# Fitting a nanobody to a YceI-like protein

A lone tryptophan, the only one in the target's sequence, lay on a strand at our site, in the company of helices and loops bearing hydrophobic and positively charged side chains. The target was a lipid/polyisoprenoid-binding YceI-like domain-containing protein from Flavobacteriaceae, and the binder was a nanobody.

The target sequence: MKNKLLIALVFLMVITTMTQAQHKLIFQTTSELKIDGTSTVSDWTVNASDIKGDLVLLKGFKPKEAGSLYATLTLSFPVEKMESGRGPIMNNKIKSALKSDEHPNVIYNSSENKIIAINDSSFILTSIGIVEVAGVKKPMEVNLNCTYDKKRQTLVMEGEQNLTMSMFQIEKPTAFFGKLQTMDALKVSFKIHANKK

The starting nanobody: QVQLQESGGGLVQAGGSLRLSCAGSGRTDLIEVMAWFRQAPGKEREFVSSIRASSGSTVYRDSVKGRFTIARDNAANAVYLQMNSLKPEDTAVYYCAAVVGFDLEEYWGQGTQVTVSS

Co-folded model of the target and the binder:
Amino acid sequence: MKNKLLIALVFLMVITTMTQAQHKLIFQTTSELKIDGTSTVSDWTVNASDIKGDLVLLKGFKPKEAGSLYATLTLSFPVEKMESGRGPIMNNKIKSALKSDEHPNVIYNSSENKIIAINDSSFILTSIGIVEVAGVKKPMEVNLNCTYDKKRQTLVMEGEQNLTMSMFQIEKPTAFFGKLQTMDALKVSFKIHANKK
Amino acid sequence: QVQLQESGGGLVQAGGSLRLSCAGSGRTDLIEVMAWFRQAPGKEREFVSSIRASSGSTVYRDSVKGRFTIARDNAANAVYLQMNSLKPEDTAVYYCAAVVGFDLEEYWGQGTQVTVSS
């Protein structure tokens, strides 16, 4: 009971200040995003850096309406700074595969966000929006496990998203007359740190 | 870039032995697989044997199992093919190949001729 009351008080306090004024939580440089994939020969990871974005809470949010958060969520990162851990040749191949000359950023913009409280300091944010990769736009629903630190006024959002190369019209690599291949399936994992202002 | 250089080919009588060598140079830190392929005149290039860089796990074409042995020197980024009990059917140009990175980029040597006389 106390844990749910504390979460309700934190939401009510944040909600009431935000219904009076626009409230912006800005992504910090400690934020992380990685892409994991597989192949017939090895597993691999690509890390994004210079991740930018925000969560902006809009006026008119009604705290007693369960599961609704009237907000925008934006995220972007430059393809140029994606890091394979395998040197500049591999990093350049990633830039070419993602067509970075024409499409320099991966971009997500939400259209709808919902909240489900779990306990005093944590909740699930379901974000519905559009992701753009290599010029291809796809609708996407992302579930974020969120933790709010009232004392520090910081938000941590964590999630995973399954994607495919073919979803964004990216040709998967093969070798040795097709005997070796990179798998189409990708897993994106992220941990976003956001602060007020 | 990776560069591959084969050596050790030649003429040998049936039942004889040869050892092929392939030295890798350049950006060899990302090699995932090294392999031997072969191509006889008028035929498609066919797989002979491979070895995974990380585990040392080997694969052989059925027709060469028990006669051929692939081995790798990870420090030298070199691969060897010991060919025993050679048959006229083994006559081909033998190619060293490597696959680099998770985008599976292929690199091939120039080939070395193996001729097995009856």

Every structure and every change in binding came from computation, and none was measured at the bench. A script chose the replacements, and each step was compared with the best design so far, which I'll call the baseline. Residues are numbered sequentially along each chain, without an antibody numbering scheme.

## CDR3 along the target's helices and loops

We began in the binder's third recognition loop, CDR3, where Gly101Arg ranked far lower than the start. The glycine had only grazed the target's Arg86 and Met90, and the variant could not be placed reliably on the target. A long, positive side chain may have been unwelcome beside another arginine, or the loop may have needed glycine's backbone freedom.

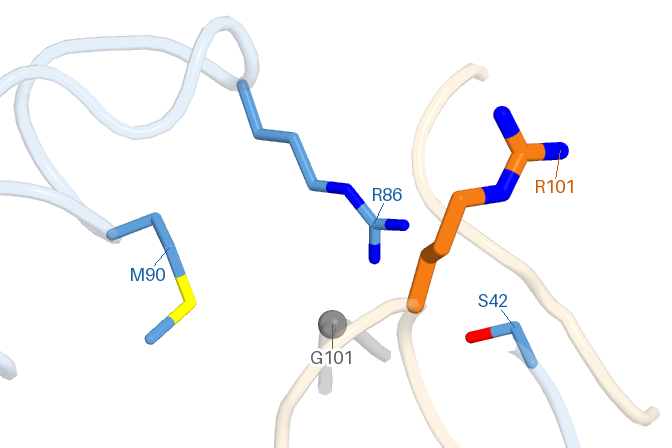
Gly101Arg is laid onto the baseline's pose near Ser42, Arg86 and Met90, with the old side chain gray, the new one orange and target residues blue. These views use one predicted model apiece and draw its polar contacts as dashes; the text goes by what most predictions agree on, which may be fewer bonds.

Further along the loop, Glu105Trp made a far poorer predicted binder. The glutamate had formed a salt bridge with the target's Lys93. Tryptophan removed the charge and added considerable bulk, but with no dependable model of the complex, I can't say which mattered more.

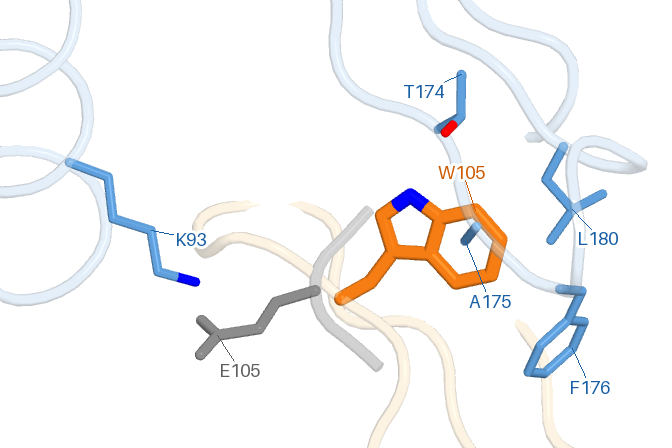
Glu105Trp is overlaid on the baseline's pose beside the target's Lys93, Thr174 and Phe176.

The predicted effect of Phe102Asp was strongly negative. The phenylalanine had rested against the target's Trp44, Val46, Ser84, Arg86, Met90 and Ile94, while its backbone made a hydrogen bond to Thr182. Aspartate gave no convincing placement, plausibly because burying a charge in that largely hydrophobic patch is costly.

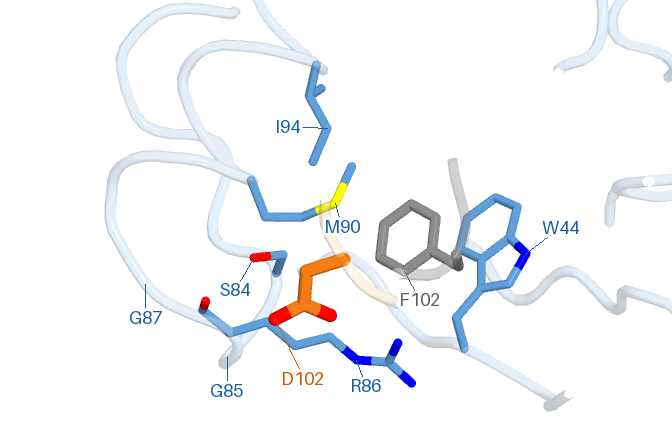
Phe102Asp is laid onto the baseline's pose among the target's Trp44, Arg86, Met90 and Ile94.

The next step combined Ala35Phe in CDR1 with Phe102Ile and Leu104Tyr in CDR3, and it ranked far lower. The binder's Ala35 had touched the target's Phe176, and its Leu104 had lain against Thr174, Leu180 and Gln181. Both side chains grew while position 102 lost its ring. The resulting arrangement was uncertain, and no single replacement could be blamed.

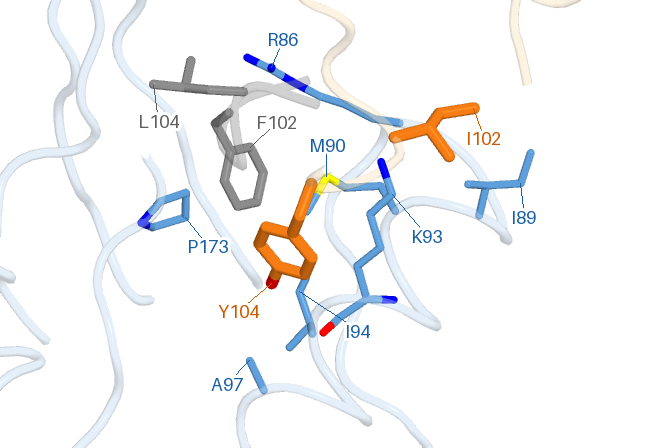
Leu104Tyr and Phe102Ile are overlaid on the baseline's pose with the target's Arg86, Met90, Lys93 and Pro173.

Leu30Arg in CDR1, together with Phe102Pro and Glu105Phe, gave a much poorer predicted binder. The binder's Leu30 had leaned on the target's Arg86, so arginine there could have brought like charges together. The step also removed the ring at 102 and the salt bridge from 105. No reliable complex emerged, and these effects could not be separated.

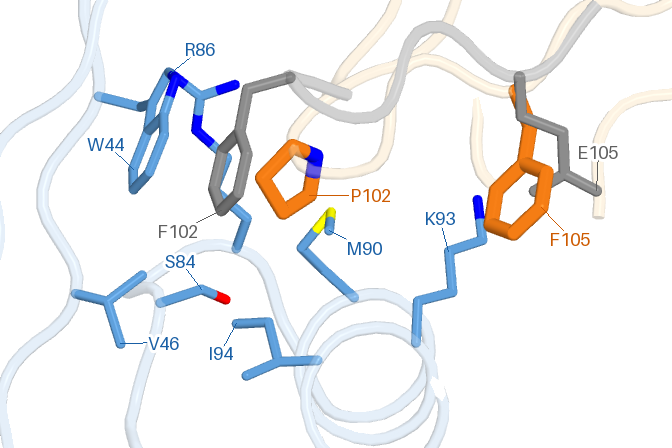
Phe102Pro and Glu105Phe are laid onto the baseline's pose near the target's Trp44, Arg86, Met90 and Lys93.

Phe102Trp, on its own, ranked lower. It kept an aromatic side chain where phenylalanine had met the target's Trp44 and Met90, yet its placement was uncertain. Perhaps the larger ring fitted badly from this point on the loop.

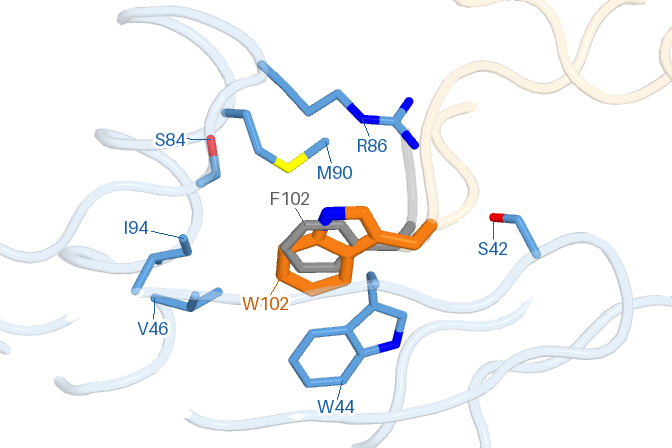
Phe102Trp is shown with the target's Trp44, Val46, Met90 and Ile94.

Leu104Tyr, this time alone, had a strongly negative predicted effect. Leucine's packing against the target's Thr174, Leu180 and Gln181 gave way to an unresolved interface. I'd infer that this target loop suited a compact aliphatic group better than a long ring with a polar tip.

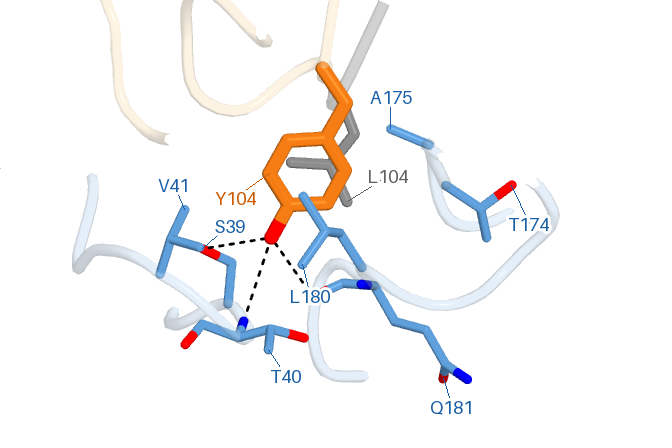
Leu104Tyr appears beside the target's Val41, Thr174, Leu180 and Gln181.

With Phe102Ser, the design ranked far lower. Serine offered almost no nonpolar surface in place of the ring, and no trustworthy complex was found. Leaving the patch around the target's Trp44 uncovered was a likely cost.

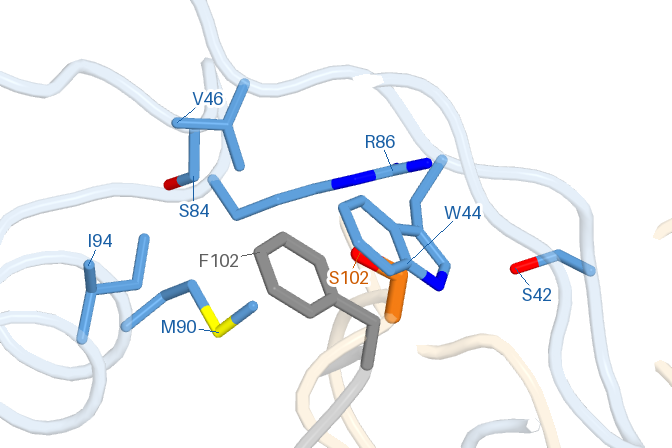
Phe102Ser is shown among the target's Trp44, Ser84, Met90 and Ile94.

Gly101Asp was a far poorer predicted binder. One might have expected an acid to pair with the target's nearby Arg86, but the variant found no clear position. Both charges had now fared badly at 101, which suggested a constraint of space or backbone shape. The starting design remained the baseline.

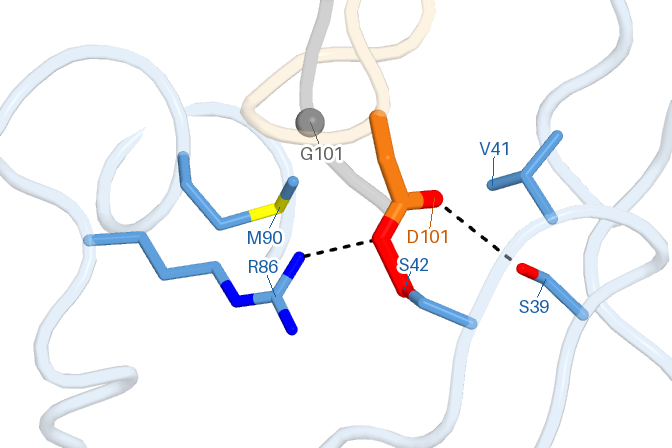
Gly101Asp appears with the target's Val41, Ser42, Arg86 and Met90.

## The contacts with target Val41 and Trp44

Arg52Tyr in CDR2 came together with Phe102Pro and Asp103Phe, and the predicted effect was positive. All three entered the baseline. Tyr52 kept arginine's packing against the target's Val41 but lost the hydrogen bond to its backbone. Pro102 still touched the target's Trp44, Arg86 and Met90 and kept the backbone hydrogen bond to Thr182, while giving up Val46, Ser84 and Ile94.

Now look next door. The binder's Asp103 had touched the target's Met90, Lys93 and Pro173, with a salt bridge to Lys93. Phe103 lost that bridge but retained the packing and extended it to Trp44, Ile94 and Thr182. Elsewhere, the binder's Leu104 gained the target's Val41, while its Leu30 left Arg86, its Val99 left Ala175 and its Glu105 lost the salt bridge to Lys93.

My reading is that the job of covering the hydrophobic patch largely moved from position 102 to 103. That could explain why proline was tolerated here, though this step could not assign credit to any one replacement.

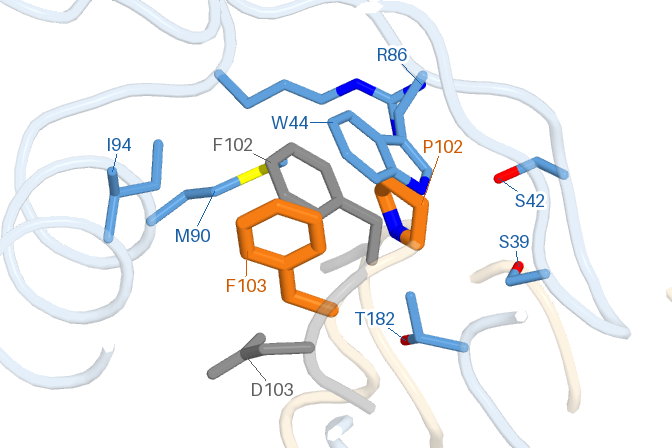
Phe102Pro and Asp103Phe are shown with the target's Trp44, Arg86, Met90, Ile94 and Thr182.

## The margins of CDR1 and CDR2

Met34Asn in CDR1 ranked higher and was carried forward. Neither the methionine nor the smaller, polar asparagine made a consistent contact with the target, so the contacts did not explain the gain.

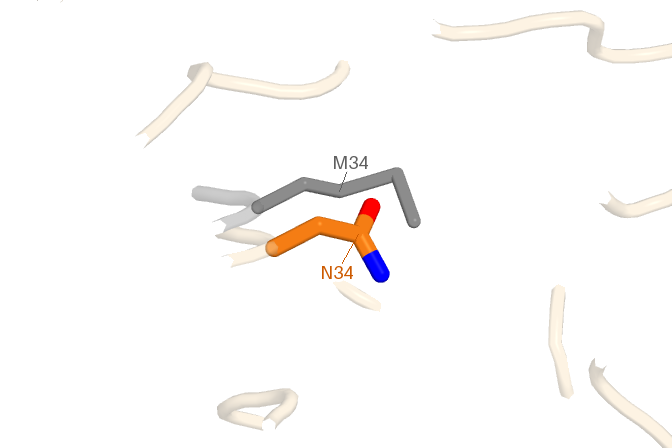
Met34Asn is shown with no target residue close enough to draw.

In CDR2, Ser54Arg had a negative predicted effect and was dropped. Neither side chain engaged the target steadily. The binder's Phe103 lost touch with the target's Thr182, which might reflect an indirect shift, but the cause stayed unclear.

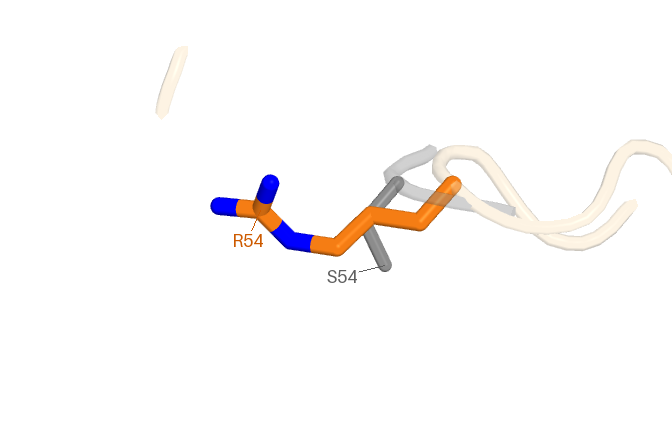
Ser54Arg appears without any target residue in drawing range.

## CDR3 beside target Met90 and Lys93

Phe103Asp restored the original residue at that position and made a far poorer predicted binder. In the baseline, Phe103 lay against the target's Trp44, Met90, Lys93, Ile94, Pro173 and Thr182, with a backbone hydrogen bond to Lys93. The variant could not be positioned with any certainty. Aspartate had been tolerated beside Phe102, but beside proline it left neither position with a ring, which probably exposed the patch.

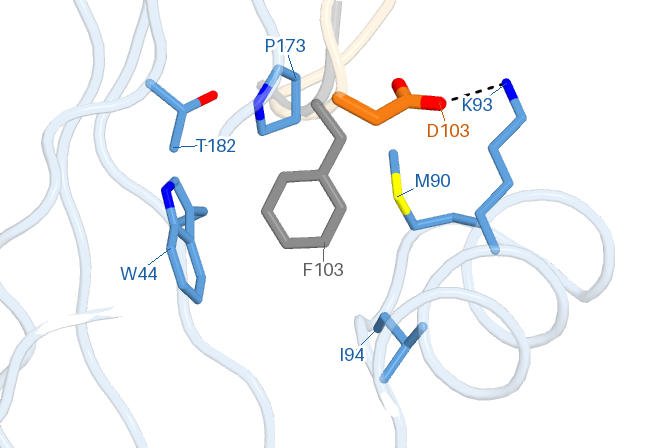
Phe103Asp is shown among the target's Trp44, Met90, Lys93, Ile94 and Pro173.

Phe103Tyr ranked far lower as well. Tyrosine stayed against the target's Met90, Lys93, Ile94 and Pro173 and reached Ala97, but it lost Trp44, Thr182 and the backbone hydrogen bond to Lys93. The binder's Leu104 traded the target's Val41 and Ala175 for Pro173, and its Val99 regained Ala175. All this followed from one added hydroxyl, which may have displaced the ring because it was hard to satisfy in nonpolar surroundings. The baseline kept phenylalanine.

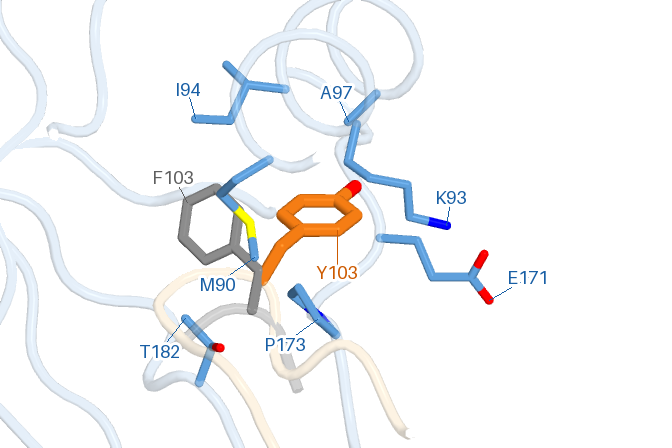
Phe103Tyr appears with the target's Met90, Lys93, Ile94, Ala97 and Pro173.

## CDR1 and CDR2 on the flank

Leu30Ser in CDR1 gave a better predicted binder and became the baseline. The leucine no longer had a lasting target contact, and serine made none either, although the binder's Glu105 now settled against the target's Ile89. A small polar residue may have suited an unengaged loop position, but any link to that new contact was indirect.

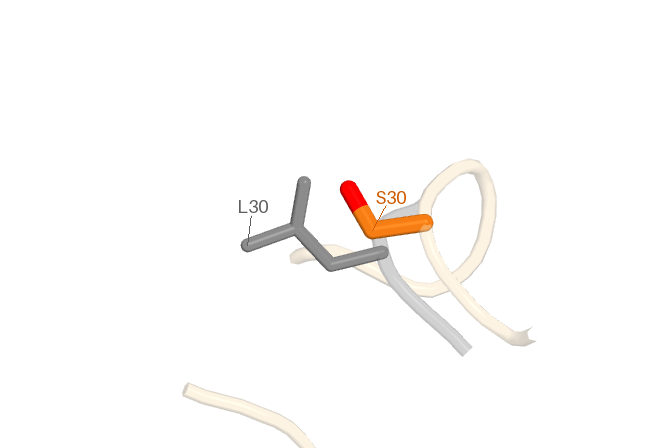
Leu30Ser is shown with no target residue near enough to include.

For Tyr52Asn, the predicted effect was negative, so tyrosine stayed. Its ring had rested on the target's Val41, which the shorter asparagine scarcely reached, and the contact between the binder's Glu105 and the target's Ile89 disappeared. Arginine and tyrosine had both packed against that valine, so reach and packing surface seemed to matter.

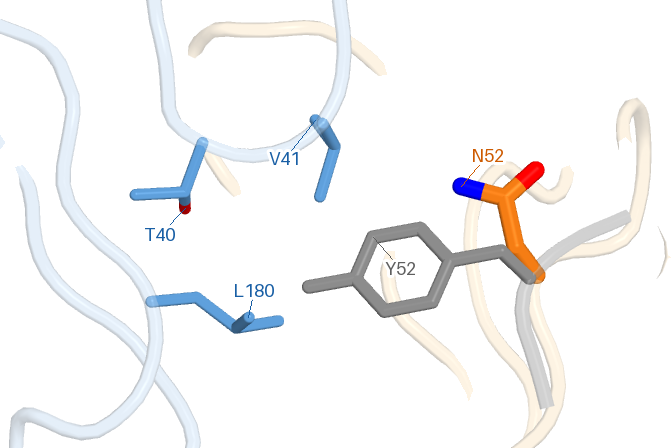
Tyr52Asn appears beside the target's Thr40, Val41 and Leu180.

## Between target Trp44 and Pro173

Phe103Trp ranked higher and joined the baseline. Tryptophan preserved all of phenylalanine's contacts, including the target's Trp44 and the backbone hydrogen bond to Lys93, and added Ala97 and Met165. The binder's Leu104 also gained the target's Pro173. Size alone was therefore unlikely to have been tyrosine's problem. The broad, mostly nonpolar indole seemed to fill more of the site without pulling away from Trp44.

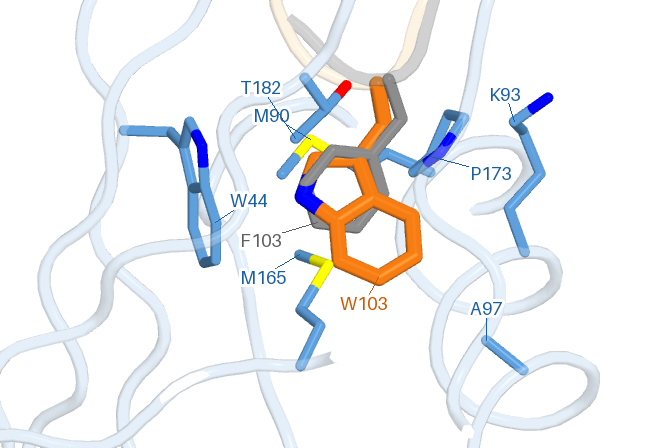
Phe103Trp is shown among the target's Trp44, Met90, Lys93, Ala97, Met165 and Pro173.

## The interface as a whole

That design was the best overall and ranked far higher than the start, with a confidently predicted interface. It carried Leu30Ser, Met34Asn, Arg52Tyr, Phe102Pro and Asp103Trp.

Its sequence: QVQLQESGGGLVQAGGSLRLSCAGSGRTDSIEVNAWFRQAPGKEREFVSSIYASSGSTVYRDSVKGRFTIARDNAANAVYLQMNSLKPEDTAVYYCAAVVGPWLEEYWGQGTQVTVSS

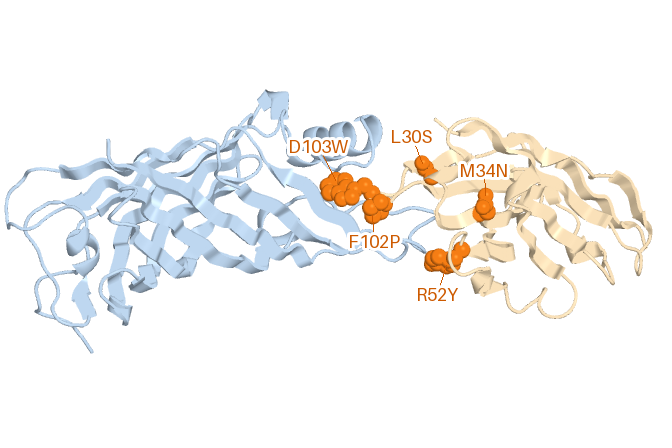
The whole final complex shows the target in pale blue and the binder in pale orange, with side chains that differ from the start as orange spheres.

So what did this target want from a binder? Above all, the predictions favored a large aromatic side chain from CDR3 against the target's Trp44, Met90 and Ile94. The best version was tryptophan at 103, beside a proline at 102 that kept the backbone hydrogen bond to Thr182. They also favored glycine at 101, an aliphatic leucine at 104 and a side chain at 52 large enough to lie on the target's Val41. Smaller polar residues ranked higher at 30 and 34, outside direct contact.

Other contacts persisted from start to finish, though none was tested alone. The binder's Ala35, Phe37, Arg45, Ala97, Val99, Glu106 and Trp108 formed a largely hydrophobic seat for the target's Phe176 and Phe177, with Glu106 hydrogen-bonded to the backbone of Phe176. The binder's acidic Glu32 paired with the target's Ser42 and Arg86.

The predictions disfavored either charge at 101, tyrosine at 103 or 104, tryptophan at 102 or 105, and arginine at 54. They also weighed heavily against every design that left both 102 and 103 without an aromatic ring.